Designing a small helical binder against a VOC family protein

The chemical problem at this site was to cover exposed hydrophobic side chains on a sheet and its loops while accommodating the charged and polar groups among them. The target was a VOC family protein from Syntrophomonadaceae, possibly just one domain of it, and the binder was a 90-residue miniprotein. All structures and binding changes here were computed, and none was observed in an experiment.

Target: MRIHHVGICVPDVEKALDFYTRVLGFRQEETINIGGVNYYFVGDGNISIEIEPSHAPGSNSHDNGIGHIALAVDDLEVLAERLRQEKITFLVPPSQFRPDRKIAFIEDPQGIRLQLIQFLE

Starting binder: DKELVEVINFINELIKLWANADPGLTVEEKAKRVRKKAKKKAKKIKNKRLRKFLLSLVKTIKKAVREQPDPDEAVRKILPAHRQALISAL

Predicted complex (target, then binder):
């Protein structure tokens, strides 16, 4: 298991992109445009930060800050069974909508949003 | 990938439907409206995996309304988490 990326929610994604790339030296990686709104990934070759707008229509975060932590896991179904035994609530149960990965979302016992990703061959 | 973006936008519409619902509606009534729209949308999605993902969302909302102590809060978290799962896959 490893940290794959951290998602942050910010009011101005262009201002955040400038800060993380120009000031902090992160490289811009992927850019995703959805409905005219940009989502940026920036990284140091080791870990990535997903920059998402806090005010986009239907945003799941209304406060600036960390929106989620994404964990790459070896076997999502095994982990999910353990999490169910610990009575952890799944926001997104283990799902596969692409052939190359399985994804789930949970909240930890204190409400921290975690994405779980199993990459598949 | 056109359908992936289409489903993301559709989930945004479900989030708005929940947030703007008539204050007189119960959580069960709001959930029934959202589940009905999601089932109807799933029938139009050609990608089998995305169709299954939308049907899983329907089941997750139904279970949350039945089992969670605060069903309204649960659905308000479930919908954006499904959108986020799709965004992370683009």
């Amino acid at each position: 298991m490893r940290i794959h990326h951290v998602g942050i929610c910010v009011p101005d994604v262009e201002k955040a992109l400038d800060f993380y790339t120009r000031v902090l030296g992160f490289r811009q990686e992927e850019t995703i445009n959805i409905g005219g709104v940009n989502y940026y990934f920036v990284g140091d070759g080791n870990i990535s930060i997903e920059i998402e707008p806090s005010h986009a229509p239907g945003s799941n975060s209304h406060d600036n800050g960390i929106g989620h932590i994404a964990l790459a896991v070896d076997d999502l179904e095994v982990l999910a069974e353990r999490l169910r035994q610990e009575k952890i609530t799944f926001l997104v149960p283990p799902s596969q909508f692409r052939p190359d990965r399985k994804i789930a979302f949970i909240e930890d016992p204190q409400g921290i949003r975690l994405q779980l990703i199993q990459f598949l061959e | 990938d056109k359908e992936l973006v289409e489903v993301i936008n559709f989930i945004n519409e479900l989030i708005k439907l929940w947030a703007n619902a008539d204050p007189g509606l119960t959580v069960e009534e709001k959930a029934k409206r959202v589940r009905k729209k999601a089932k109807k949308k799933a029938k139009k999605i050609k990608n089998k995996r995305l169709r299954k993902f939308l049907l899983s969302l329907v089941k997750t909302i139904k279970k949350a309304v039945r089992e969670q102590p605060d069903p309204d809060e649960a659905v308000r978290k479930i919908l954006p988490a499904h959108r986020q799962a799709l965004i992370s896959a683009l």

Each round changed the parent, meaning the best design so far. Changed residues are always the binder's, and the residues they touch are the target's. Initially, binder helix 4 lay across the sheet, helix 3 sat by the target's Phe97, and helix 1 reached the target's Ile34 and Pro57.

Round 1 made N9R/R49A/A85G/A89L. Asn9 grazed Ile34, Arg49 lay along Gln96, Phe97 and Arg98, and both alanines touched Phe97. Predicted binding was much weaker. Ala49 kept only Phe97 and Gly85 made little contact, losses that may have outweighed Leu89's new reach to Ile103.

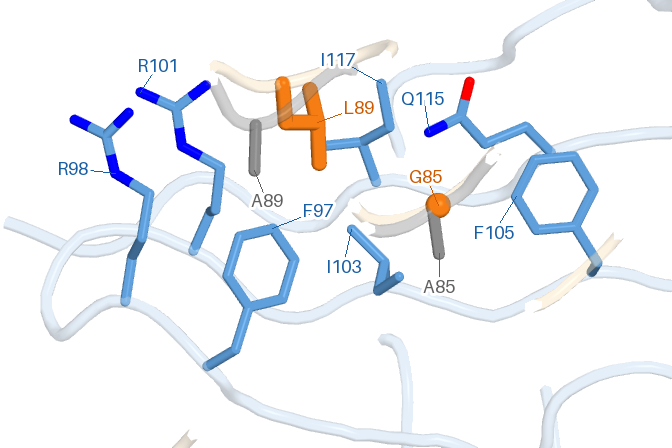
A89L and A85G near the target's Phe97, Ile103 and Phe105, with old side chains gray, new ones orange and target residues blue. In every panel, a dashed line is a polar contact in that particular model; the discussion ignores those that don't recur across predictions.

Round 2 tried I8Y/S56L/T60M, where Ile8 touched Ile34, Thr60 touched Pro93, and Ser56 brushed Pro93 and Ser95. The prediction hardly moved, and the parent stayed. Tyr8 hydrogen-bonded to Tyr39 and Met60 reached Phe90, but lost packing elsewhere perhaps offset this.

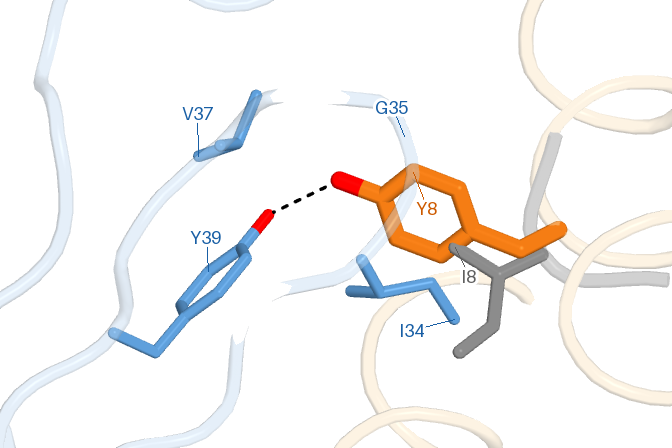
I8Y beside the target's Ile34, Gly35 and Tyr39.

In round 3, I15E/S56H replaced the isoleucine resting on Gly58 and the same lightly engaged serine. The pair was predicted to destabilize the complex severely. Glu15 found no lasting partner, and binder Arg83 lost its hydrogen bond to the Pro57 backbone, suggesting a loosened hold on that loop.

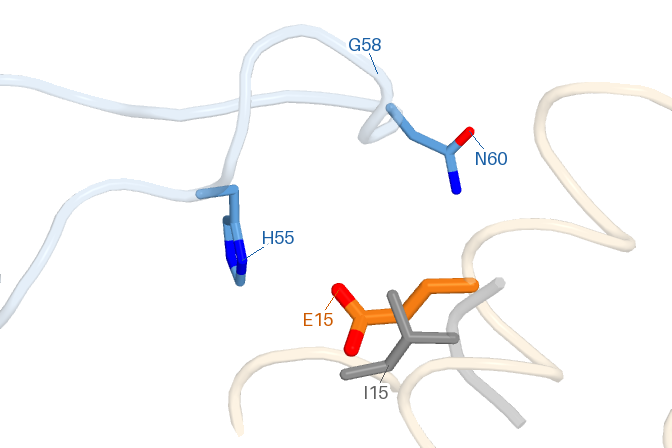
I15E near the target's His55, Gly58 and Asn60.

Round 4 brought N12T/Q68E/I87P/S88D. Asn12 and Gln68 skimmed Pro57 and Thr89, respectively, Ile87 packed against Ile34 and Tyr39, and Ser88 hydrogen-bonded to Gln115. This design came out far behind in the prediction, and the binder shifted. Pro87 lost Ile34 and may have distorted helix 4, while Asp88 placed a negative charge near the target's Glu50.

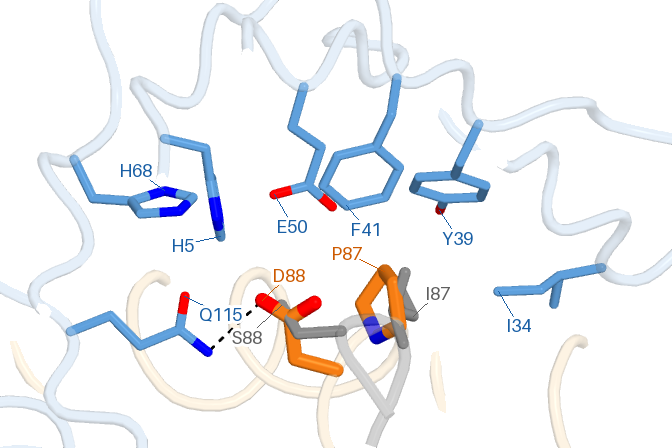
S88D and I87P with the target's Ile34, Tyr39, Glu50 and Gln115.

F53Y/A81P/L86F followed in round 5. Phe53 had covered Val92, Ser95 and Phe97, Ala81 sat on Leu91 and Phe105, and Leu86 met Phe97. The combination was predicted to be very harmful. No reliable binding arrangement emerged, so contacts offered no explanation, although proline within a helix is a natural suspect.

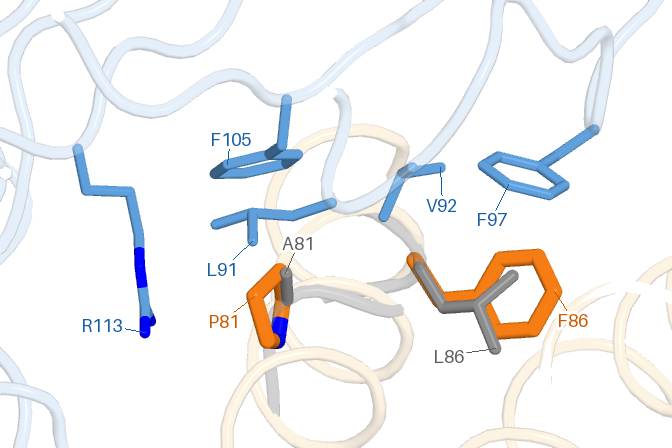
A81P and L86F with the target's Leu91, Phe97 and Phe105.

Round 6, N12M/S56Y, enlarged residues that only brushed Pro57 and the Pro93 region. Predicted binding was weaker. Neither side chain gained real packing, and binder Arg83 traded its Pro57 hydrogen bond for one to Tyr39, which left the cause unclear.

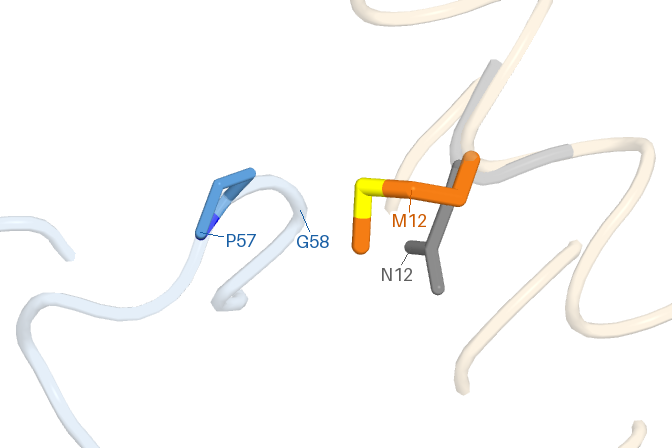
N12M beside the target's Pro57 and Gly58.

Round 7 combined F53I/P80S, changing the ring over Val92, Ser95 and Phe97 and a proline that grazed Asn60. This was predicted to be harmless, but did not displace the parent. Ile53 retained only Phe97, while Ser80 touched Gly58 and hydrogen-bonded to Arg113, possibly compensating.

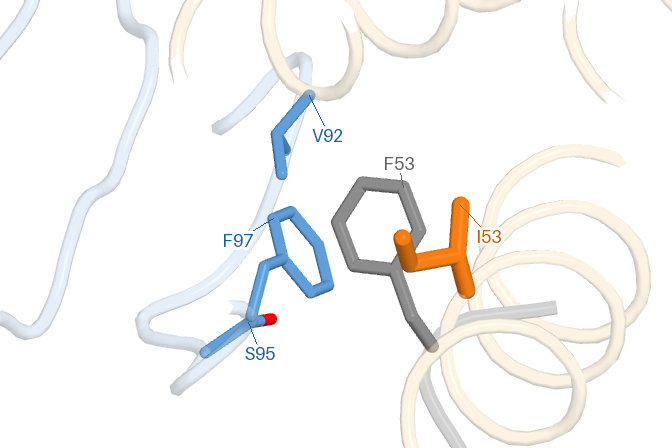
F53I with the target's Val92, Ser95 and Phe97.

Round 8 tested R49M/L86I/S88T. Arg49 spanned Gln96 to Arg98, Leu86 touched Phe97, and Ser88 bonded to Gln115. Predicted binding was essentially unchanged, so the parent remained. The replacements preserved those contacts, suggesting that position 49 could do its packing without a charge.

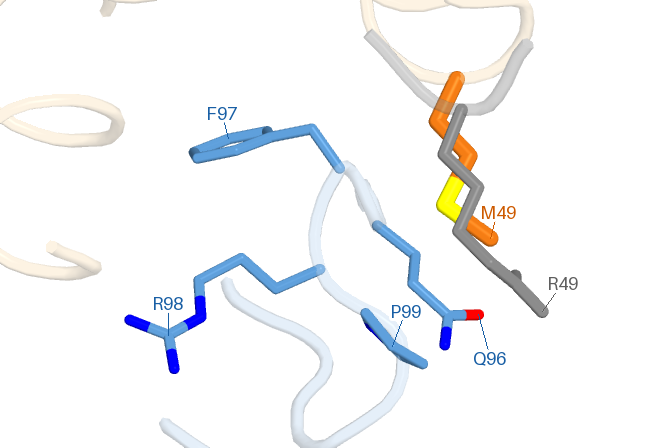
R49M along the target's Gln96, Phe97 and Arg98.

In round 9, R49L/K77R/L86R revisited Arg49 and Leu86, both on Phe97, along with Lys77, which touched Leu91 and formed a salt bridge with Glu107. The set was predicted to destabilize the complex. Leu49 kept the old contacts, and Arg77 kept the bridge but left Leu91. Arg86 put a charge beside Phe97, where binder Leu4 and Leu50 lost contact, so poorer hydrophobic coverage may have been responsible.

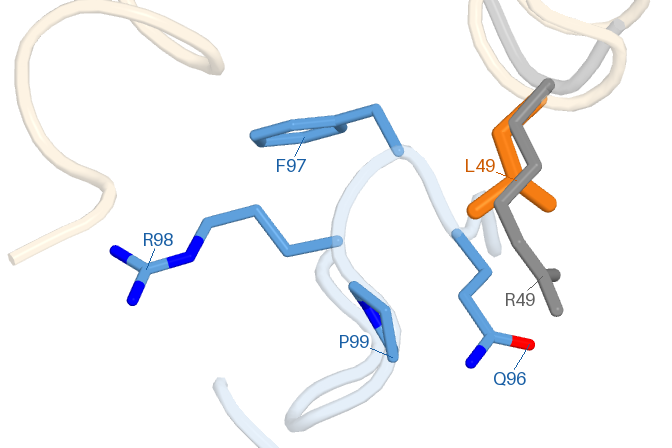
R49L along the target's Gln96, Phe97 and Arg98.

Round 10 made D1E/F53N/A89G. Asp1 had no steady partner, Phe53 covered the Phe97 patch, and Ala89 packed there while its backbone bonded to Arg98. The design finished level in the prediction and was not kept. Asn53 still touched Phe97 and Gly89 made only glancing contacts, so an aromatic ring at 53 appeared dispensable.

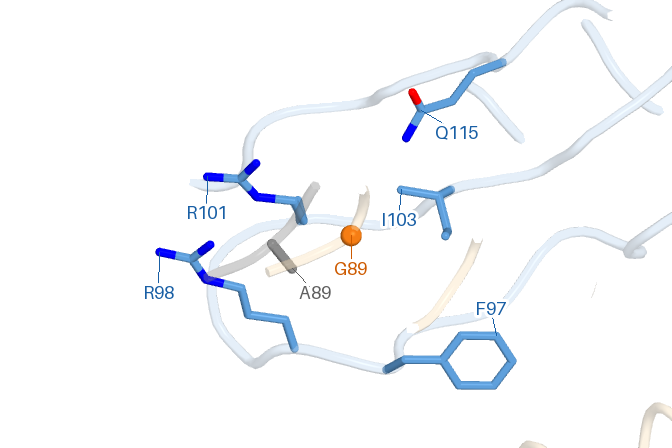
A89G near the target's Phe97, Arg98 and Arg101.

Round 11 introduced R49Y/P80A/H82Y, with Arg49 lying along Gln96 to Arg98, Pro80 grazing Asn60 and His82 on Val92. Predicted binding was stronger, and this became the parent. Tyr49 extended to Pro99, Ala80 settled on Gly58, and Tyr82 added Pro93. Aromatic faces pack well against proline rings, and alanine suits a helix, so any of the three could have contributed.

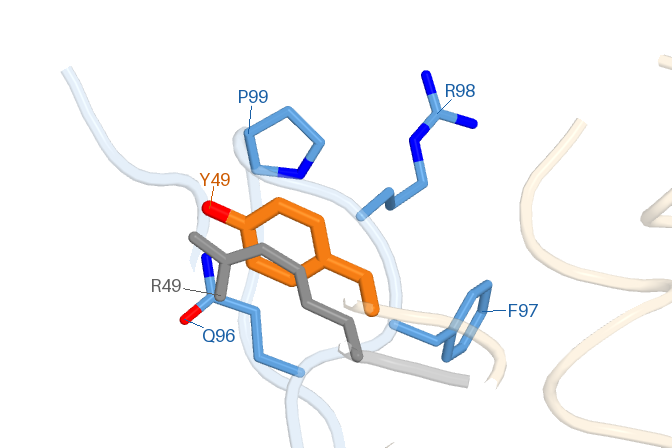
R49Y with the target's Gln96, Phe97, Arg98 and Pro99.

Round 12 applied Q68H/Y82L/R83L. Gln68 barely reached Thr89, Tyr82 covered Val92 and Pro93, and Arg83 hydrogen-bonded to Tyr39 and the Pro57 backbone. The result fell far behind in the prediction. Leu82 lost Pro93, and Leu83 could make neither hydrogen bond, which probably cost the binder an anchor.

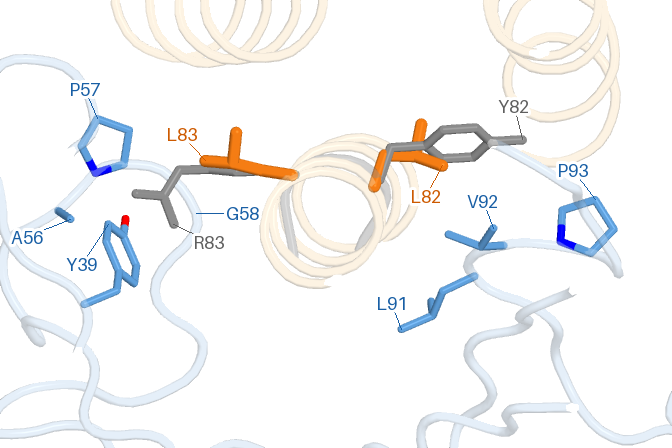
R83L and Y82L with the target's Tyr39, Pro57, Val92 and Pro93.

K16L/A80H, in round 13, replaced a lysine skimming Pro57 and the alanine on Gly58. It was predicted to be harmful. Leu16 gained nothing and His80 had no steady contact. Since serine and alanine had both reached Gly58, this spot seemed to suit small side chains.

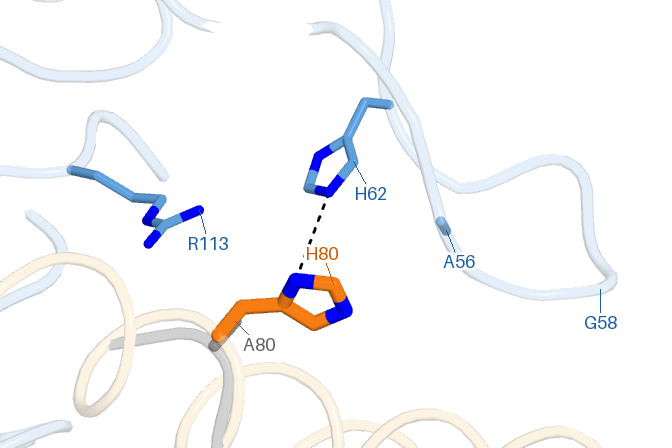
A80H near the target's Gly58, His62 and Arg113.

Round 14 was N12E/A89S. Asn12 by then packed on Pro57, while Ala89 touched Phe97 and bonded through its backbone to Arg98. The pair was predicted to stabilize the complex and was carried forward. Glu12 stayed on Pro57, and Ser89 added a hydrogen bond to Gln115 and a backbone bond to Arg101. A small polar residue plausibly suited that polar edge, though its effect was not isolated.

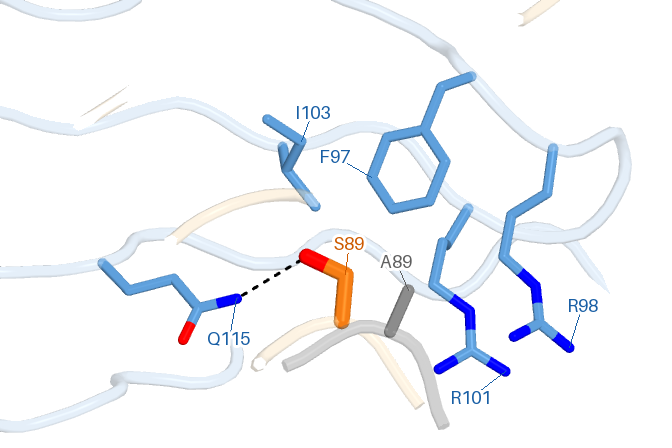
A89S with the target's Arg98, Arg101 and Gln115.

Round 15 made V5K/N9Y/F53Q/S88N. Val5 touched Ile32, Asn9 grazed Ile34 and Gly35, Phe53 covered Val92, Ser95 and Phe97, and Ser88 bonded to Glu50, His68 and Gln115. This came out ahead in the prediction and became the parent. Lys5 hydrogen-bonded to the Asn33 backbone, and Tyr9 packed on Ile34 and bonded to the Gly35 backbone. Gln53 kept Phe97 while bonding to Ser95 and the Gln96 backbone, and Asn88 bonded to Glu50, Gln115 and Arg101. Satisfying exposed polar groups may have been the shared benefit.

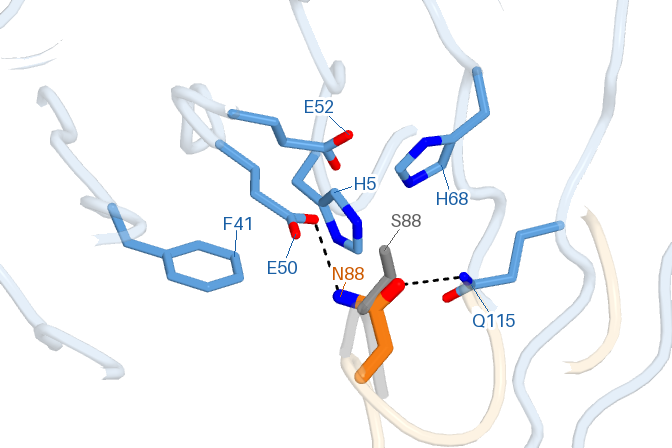
S88N among the target's Glu50, His68 and Gln115.

In round 16, E12R/A81I changed the glutamate on Pro57 and the alanine on Leu91 and Phe105. Predicted binding was far weaker. Ile81 also reached Val92 and Arg113, but Arg12 barely met Pro57, and other helix 1 contacts disappeared. A branched side chain may have wedged the binder away from the sheet, though the charge reversal could also have mattered.

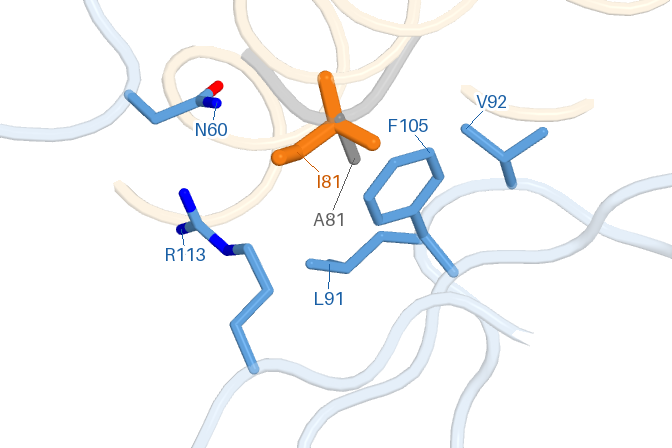
A81I with the target's Leu91, Val92, Phe105 and Arg113.

Round 17 tried Y49D/Y82F/L90H. Tyr49 stretched from Gln96 to Pro99, Tyr82 touched Val92, and Leu90 met Ile32 and Ile34. The changes were predicted to destabilize the complex. Asp49 kept only Phe97, as alanine had, Phe82 moved to Phe97, and His90 lost Ile34. Reduced packing was a likely cause.

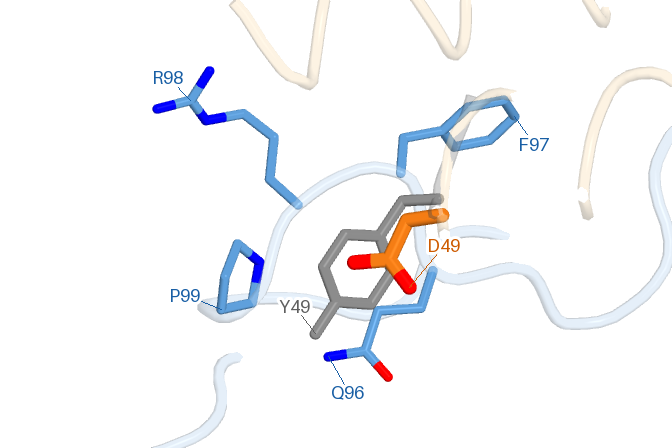
Y49D beside the target's Gln96, Phe97, Arg98 and Pro99.

Round 18 paired A81S/Y82F, at the alanine on Leu91 and Phe105 and the tyrosine on Val92. Predicted binding was about the same, and the parent was retained. Ser81 kept the packing and bonded to Arg113, consistent with a preference for small residues. Phe82 again met Phe97, which suggested that the previous round's loss came mainly from position 49 or 90.

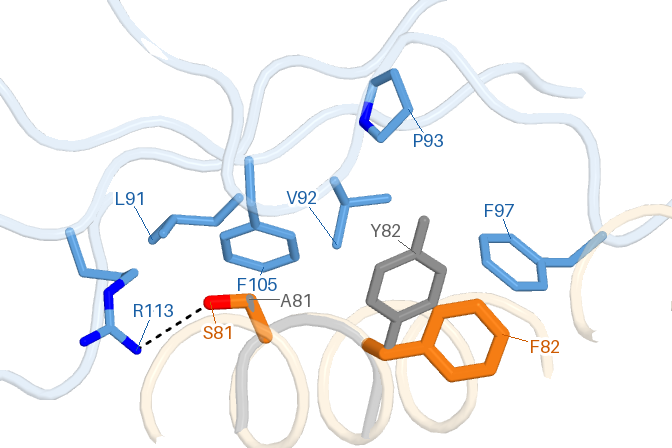
A81S and Y82F with the target's Leu91, Phe97, Phe105 and Arg113.

The best design was that of round 15, carrying V5K/N9Y/N12E/R49Y/F53Q/P80A/H82Y/S88N/A89S. Its predicted binding was much stronger than the starting design's, with a confidently modelled interface.

Final binder: DKELKEVIYFIEELIKLWANADPGLTVEEKAKRVRKKAKKKAKKIKNKYLRKQLLSLVKTIKKAVREQPDPDEAVRKILAAYRQALINSL

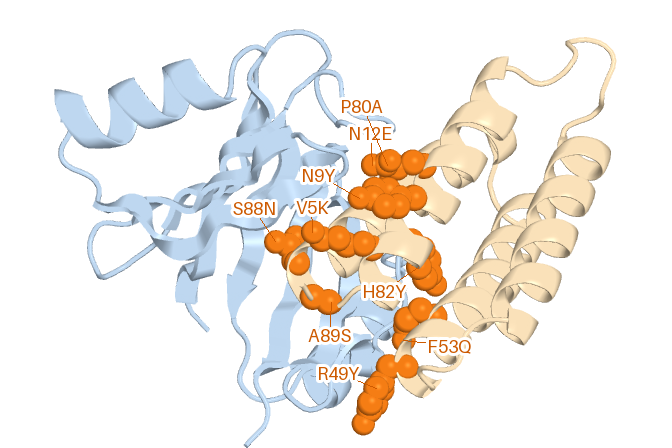
The final complex, with the target pale blue, the binder pale orange and side chains that differ from the start as orange spheres.

Because changes always came in groups, the preferences at single positions remain inferences. The predictions favored an intact helix 4 as the core of the interface, with small residues at binder positions 80, 81 and 85 against the target's Gly58, Leu91 and Phe105. They favored hydrophobic side chains at 86 for Phe97 and at 87 and 90 for the Ile34 region, an aromatic at 82, and arginine at 83 to link Tyr39 and the Pro57 backbone. Neutral hydrogen-bonding residues suited 88, facing Glu50 and Gln115, and serine suited 89.

On the flanking helices, the predictions favored tyrosine at 49 along the target's Gln96 to Pro99, glutamine at 53, isoleucine at 15, and residues at 5 and 9 able to reach target backbone groups. They argued against proline at 81 or 87, bulk at 80 or 81, a short side chain at 49, and an acid at 88 beside the target's Glu50.